# A nanobody against an Aspergillus A/B barrel protein

This site on a stress-response A/B barrel domain-containing protein from Aspergillus mixes acidic and nonpolar side chains across helices and neighboring strands. A binder has to cover the greasy parts without leaving polar groups cut off from water and unpaired.

Target sequence: MTVVRIETWDFKADVPTASIKEMCDRYLALKKELPFILSFTGGLSWEMFEDSRQRVVFVIEFENQDDLNRYIDDPTHVALEMNMGSDAVTEGVRNNQYTNGFWG

Starting nanobody (VHH): EVQLVESGGGLVQPGGSLRLSCAASGYSISIYSMGWYRQAPGKGREFVAAITVSGGTNYADSVKGRFTISRDNSKNTVYLQMNSLRAEDTAVYYCAALLGGVVGLFYWGQGTQVTVSS

Folding the sequences together gives this model.
């Protein structure tokens, strides 16, 4: 059974959409650099916030938990996370992980 | 919660060196990816360097080959050795910690000023 990681990233209202797109494109490109990643998708959320933050959601799939742990500790991934963190609303950065195939 | 305090900033001539320290308290840094950012006046924060839990490193292109990040988990401290400093390295430098496993939490230090000037 595969493992799925969902990452939610809230960006400050004053971050230009083009900057968000650039950061997200670089983040999605991790799939090419880390070939053990099975799937890496994402998009700008339709949610609207009173403080006008912009939410992006990523869905990432791995063959197993060991590969998830490789991703978490990857220095290219960590550098990209920290770079995105500069523009983030900290309390809106969240991760959820689960084993795929529970429903069946 | 992790508390981060940067030190080691100062005034230095172009071509000089500085070593920044980031002392952590509250939790052991052994479970955190650590990094350095900088912010020049009127600019946004810029990623400088990162070091993962297992010791892997990544650097911004602008500092690669000149800066070295390291960690000493026994002293709960992260370092940034800055060599061949240039005027464009002038900024406030911030230490950061990321607990990226189950919950992606960021902690930031207060910053230390580095000024590269004749």
């Amino acid at each position: 059974m595969t493992v799925v990681r969902i990452e939610t990233w809230d960006f400050k209202a004053d971050v230009p959409t083009a900057s968000i797109k650039e950061m997200c494109d670089r983040y999605l490109a991790l799939k090419k650099e880390l070939p053990f990643i099975l799937s890496f998708t994402g998009g700008l959320s339709w949610e609207m916030f009173e403080d006008s933050r912009q939410r992006v959601v990523f869905v990432i799939e791995f063959e197993n938990q060991d590969d998830l742990n490789r991703y978490i500790d990857d220095p290219t991934h960590v550098a990209l996370e920290m770079n995105m963190g500069s523009d983030a609303v900290t309390e809106g950065v969240r991760n959820n992980q689960y084993t795929n195939g529970f429903w069946g | 919660e992790v508390q981060l305090v940067e030190s080691g900033g100062g005034l230095v001539q172009p071509g000089g060196s500085l070593r920044l320290s980031c002392a952590a308290s509250g939790y052991s840094i052994s479970i955190y990816s650590m990094g350095w950012y900088r912010q020049a006046p009127g600019k946004g924060r810029e990623f400088v360097a990162a070091i993962t839990v297992s010791g892997g490193t990544n650097y911004a292109d602008s500092v690669k080959g000149r800066f070295t990040i390291s960690r000493d988990n026994s002293k709960n401290t992260v370092y940034l050795q800055m060599n061949s400093l240039r005027a464009e390295d002038t900024a406030v430098y911030y230490c950061a910690a990321l607990l990226g496993g189950v919950v992606g939490l960021f902690y930031w230090g207060q910053g230390t000023q580095v000024t590269v000037s004749s």

All structures and binding changes here are computed rather than measured. Each round mutates the best design so far, and mutations are always in the binder.

## Round 1: S33D and G100Q

In this model, S33D with G100Q appears to leave the binder far better at binding the target. In CDR3, G100 offers a backbone hydrogen bond to target R5, whereas Q100 lies against target I72 and D73 and hydrogen-bonds to D73. Binder V103 also gains contact with target E7, W9 and V93. In CDR1, D33 keeps serine's contact with target V78 but brings a like charge near D73. This round cannot separate the mutations, and both are carried forward.

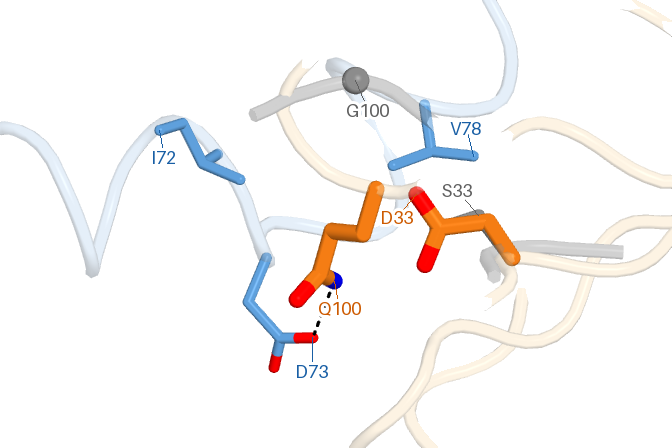
S33D and G100Q with target I72, D73 and V78, showing old side chains in gray, new ones in orange and target residues in blue. Here and below, any dashes link polar atoms that lie close in one sampled model; a bond that most other predictions lack is treated as absent in the text.

## Round 2: V53Y and T57Y

Computed for V53Y with T57Y: much weaker binding. The original CDR2 residues only graze target D73 and P75, respectively, and the mutant has no reliable predicted placement. The rings may not fit, but there are no contacts to confirm this. Both are dropped.

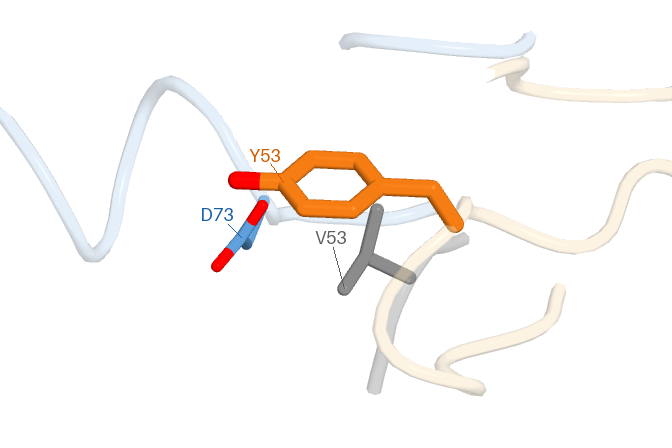
V53Y beside target D73.

## Round 3: N58D

Once N58D is introduced, the predicted interaction persists about unaltered. Either CDR2 side chain rests on target P75 and A79, and binder A50 gains contact with A79. Similar shape may matter more than charge here. N58 stays.

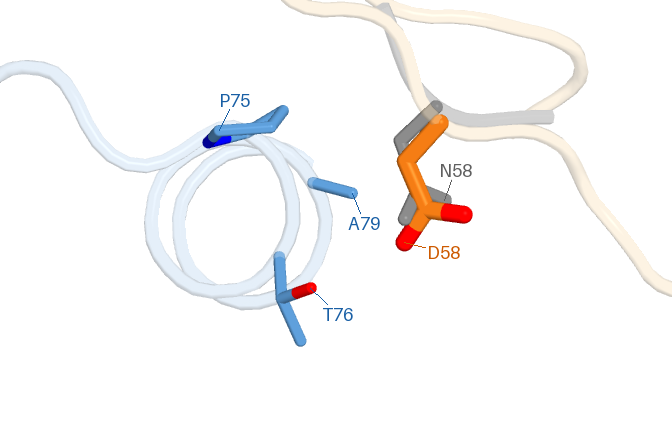
N58D with target P75, T76 and A79.

## Round 4: V53L and A96G

Should V53L and A96G be adopted, the target is expected to be held more weakly. Before and after, position 53 only brushes target D73, as CDR3 position 96 does target M82. Binder S54 loses its backbone hydrogen bond to D73, perhaps through a loop shift that either mutation could cause. Neither is kept.

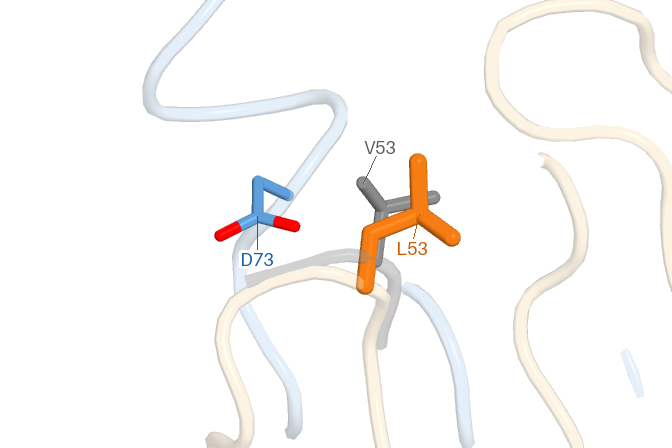
V53L beside target D73.

## Round 5: V53W

Modeling suggests that, with V53W, the binder loses much of its affinity. Valine hardly meets target D73, yet tryptophan leaves no dependable predicted complex. Together with the tyrosine and leucine variants, this suggests little room for bulk. V53 stays.

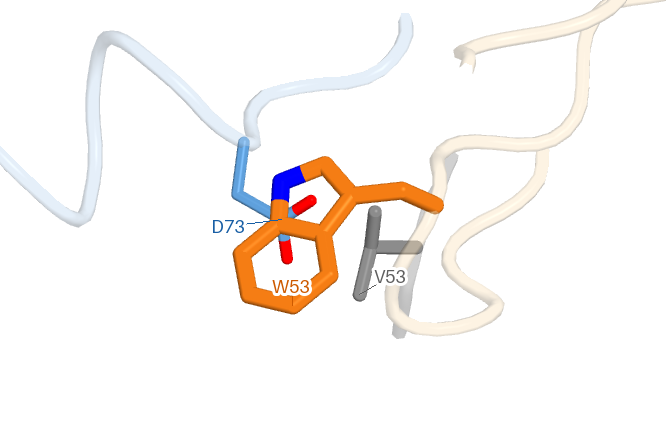
V53W beside target D73.

## Round 6: D33K and G56I

If we introduce D33K and G56I, the prediction is much looser binding. Binder D33 touches target V78 near D73, and G56 in CDR2 skims target P75. Lysine might seem suited to this acidic neighborhood, but the mutant cannot be placed with confidence, so the cause is unresolved. Both are discarded.

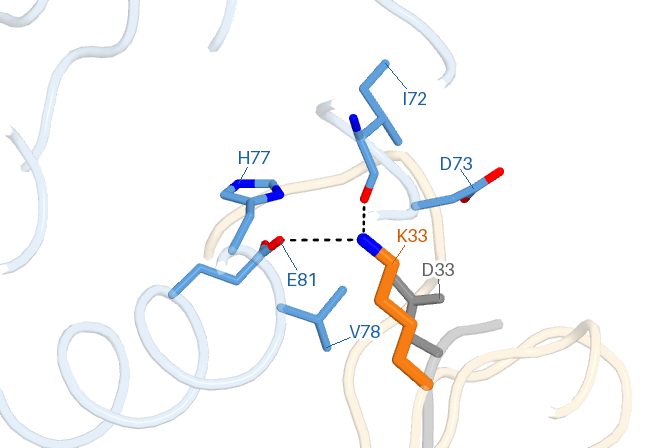
D33K among target I72, D73, H77, V78 and E81.

## Round 7: T52S and G101A

In this model, T52S with G101A appears to leave the binder far worse at binding. In CDR2, serine still hydrogen-bonds to target D73, even adding a bond to its backbone, but lacks threonine's methyl and its packing against P75 and V78. In CDR3, G101's backbone bonds to target R5 and N95 give way to a faint touch on N95. Either loss could matter, and neither mutation is kept.

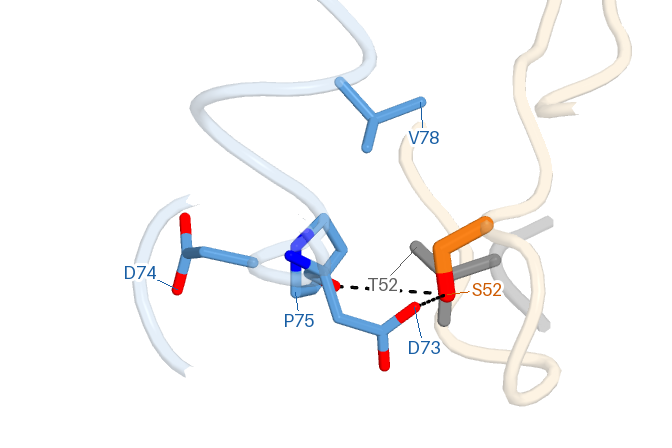
T52S with target D73, D74, P75 and V78.

## Round 8: G104A

Computed for G104A: tighter binding. This CDR3 glycine only grazes target E81, T90 and V93. Alanine packs against V93 and pairs with it through a backbone hydrogen bond, plausibly because the methyl adds nonpolar contact while steadying the loop along the strand. Framework Y37 trades a hydrogen bond to the backbone of target M82 for one to A79, and binder Q100 loses its bond to target D73. G104A is carried forward.

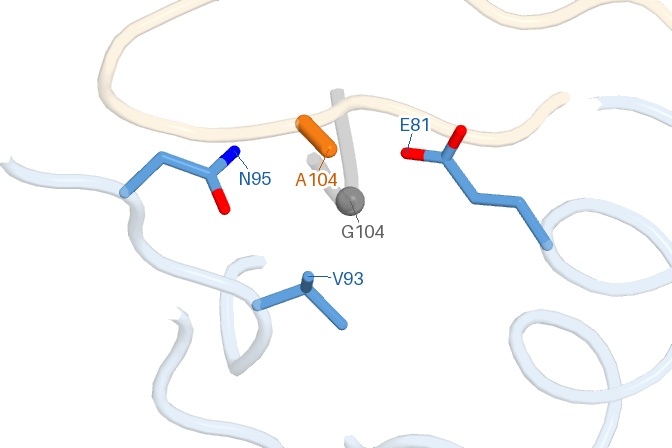
G104A with target E81, V93 and N95.

## Round 9: V102A

Once V102A is introduced, the modeled interaction weakens greatly. V102 in CDR3 pairs backbone to backbone with target N95; alanine still bonds to N95 but loses that pairing. Binder G101 also loses its bond to N95, and Q100 its bond to target E81. Branched valine may help hold the loop extended, and it stays.

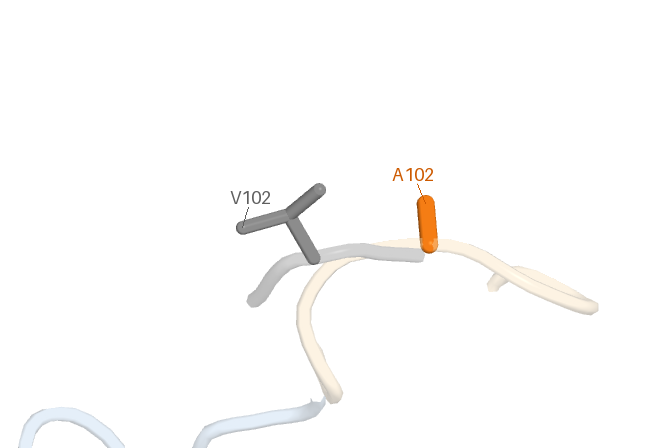
V102A, with the old binder laid onto the new pose and no target residue close enough to draw.

## Round 10: D33S

Should D33S be adopted, the target is predicted to be held about equally tightly. Serine keeps the contact with target V78 and removes the like charge near D73, to which binder V53 gains a backbone bond. This neutral reversal suggests that G100Q drives the gain in round 1. The best design so far retains D33.

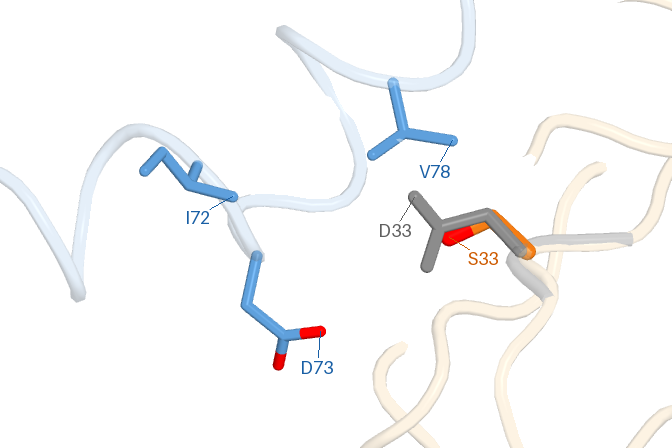
D33S with target I72, D73 and V78.

## Round 11: Q100F

Modeling suggests that Q100F costs the binder a great deal of affinity. Both side chains touch target I72, but phenylalanine cannot donate glutamine's hydrogen bond to target E81. That carboxylate seems to need a polar partner. Q100 stays.

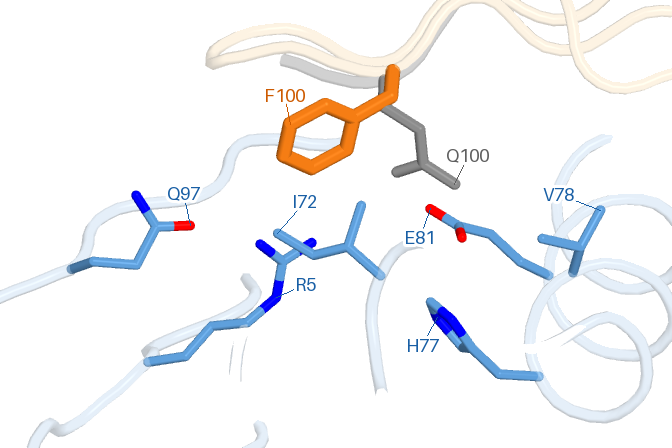
Q100F among target R5, I72, H77, V78, E81 and Q97.

## Round 12: F106L

If we introduce F106L, we see much looser computed binding. The CDR3 ring spans target W9, E81, M82, G85 and V93, while leucine reaches only G85. Binder V102 also loses its backbone pairing with target N95. Leucine is probably too small to bridge helix and strands, and F106 stays.

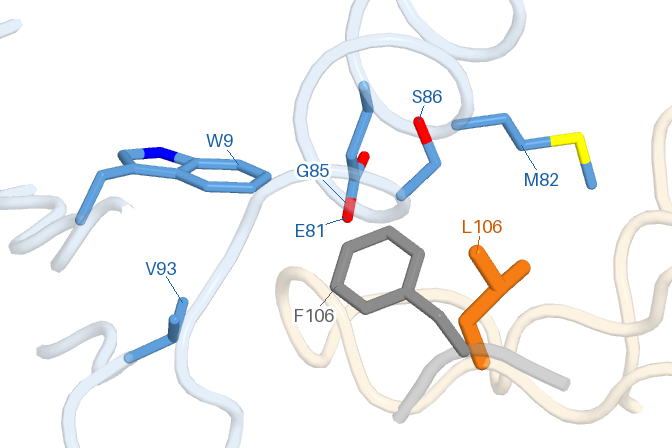
F106L among target W9, E81, M82, G85, S86 and V93.

## Round 13: D33S and L98N

In this model, D33S with L98N appears to leave the binder far worse at binding. Position 33 behaves as in round 10, where it makes little difference, which implicates L98N. In CDR3, leucine lies against target E81 and M82, but polar asparagine keeps only M82 and probably suits it less well. The pair is dropped.

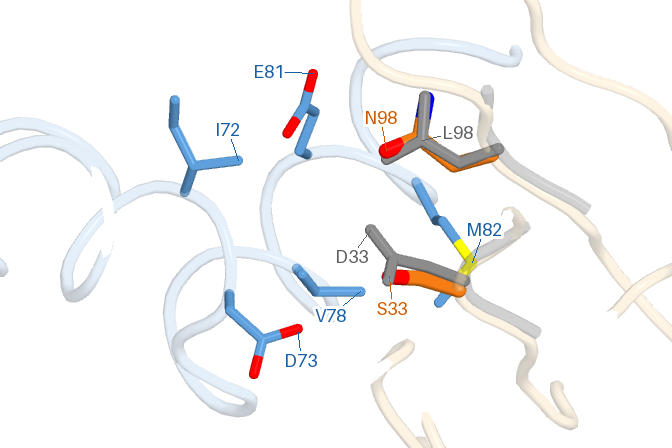
D33S and L98N with target I72, D73, V78, E81 and M82.

## Round 14: S54G

Computed for S54G: essentially unaltered binding. A backbone hydrogen bond to target D73 replaces the serine's, and CDR2 neighbors T52 and V53 gain bonds to the same residue, which may compensate. S54 stays.

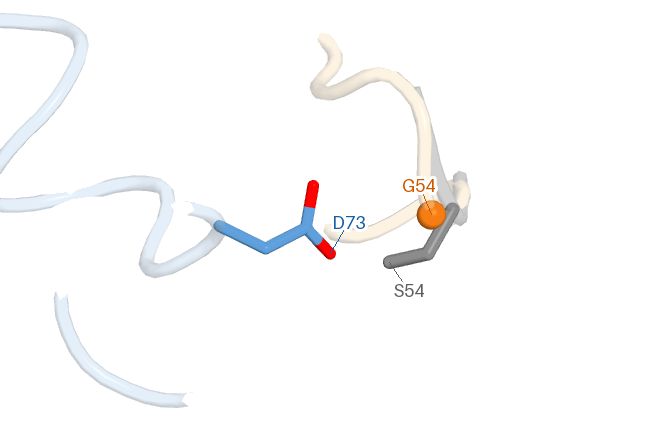
S54G beside target D73.

## Round 15: L98V and V102N

Once L98V and V102N are introduced, the predicted interaction weakens. The shorter V98 keeps target M82 but no longer reaches E81. N102 hydrogen-bonds to target N95 without valine's backbone pairing. Either change could be responsible, and neither is kept.

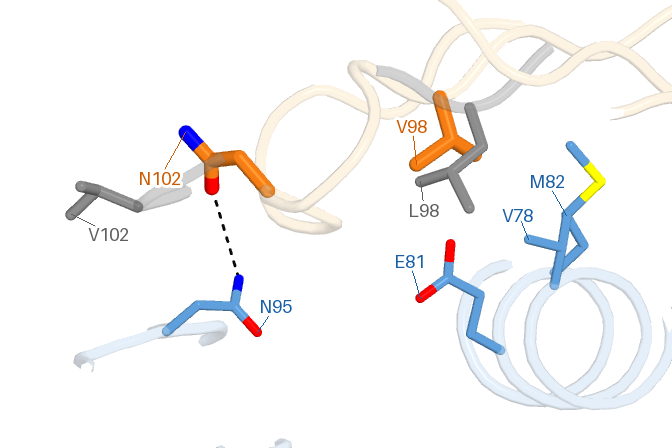
L98V and V102N with target V78, E81, M82 and N95.

## Round 16: G101L

Should G101L be adopted, the target is expected to be held far more weakly. Leucine preserves the backbone bond to target N95, though binder Q100 loses its bond to target E81. The contacts explain little of so large a drop; the loop may need glycine's backbone freedom. G101 stays.

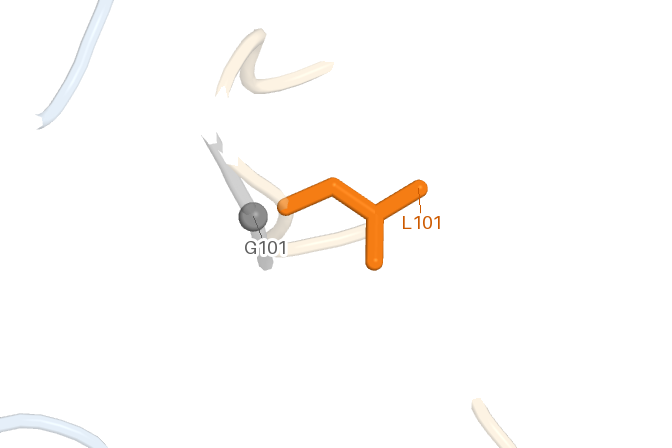
G101L, with no target residue close enough to draw.

## Round 17: L98W

Modeling suggests that, with L98W, affinity falls sharply. Tryptophan adds target W9 and G85 to leucine's contacts with E81 and M82. However, binder Y37 loses its bond to target A79 and Q100 its bond to E81, switching to M82 and D73, respectively. The large ring may intrude on the patch that binder F106 covers. L98 stays.

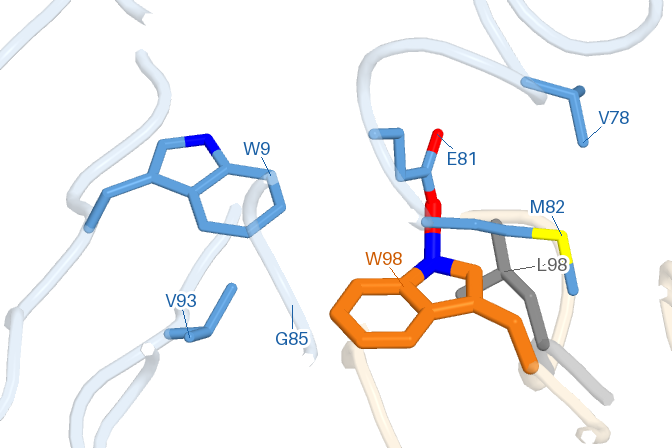
L98W among target W9, V78, E81, M82, G85 and V93.

## The design with S33D, G100Q and G104A

The best design overall carries these three mutations. Its interface is confidently modeled, and it is predicted to bind far better than the start.

Final sequence: EVQLVESGGGLVQPGGSLRLSCAASGYSISIYDMGWYRQAPGKGREFVAAITVSGGTNYADSVKGRFTISRDNSKNTVYLQMNSLRAEDTAVYYCAALLQGVVALFYWGQGTQVTVSS

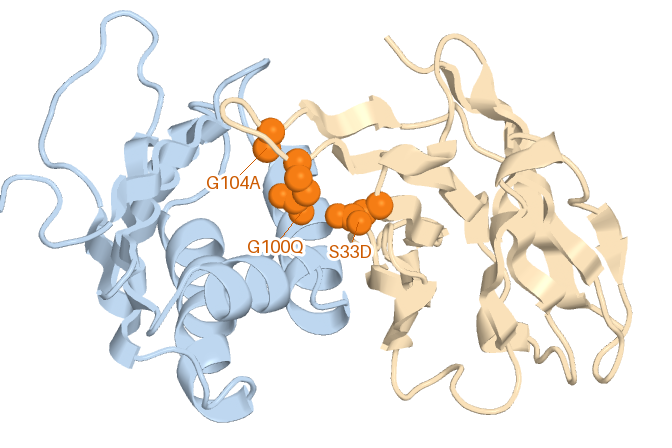
The final complex, with the target pale blue, the binder pale orange and side chains that differ from the start as orange spheres.

## What this target wants

The predictions favor a CDR3 that joins the target's helical face to its strands. It needs an aromatic ring at 106, a leucine-sized nonpolar side chain at 98, and a hydrogen-bond donor such as glutamine at 100, near target D73 and E81. Glycine at 101, valine at 102 and alanine at 104 appear to support backbone bonding to target N95 and V93.

On the helical face, binder T52 and S54 hydrogen-bond to target D73, while framework Y37, F47 and W108 supply contacts that no mutation tests. The binder tolerates serine or aspartate at 33, serine or glycine at 54, and asparagine or aspartate at 58.

The predictions disfavor bulk at binder positions 53 and 101, a nonpolar ring at 100, smaller side chains at 102 and 106, and a polar or oversized one at 98, even when it touches more of the target.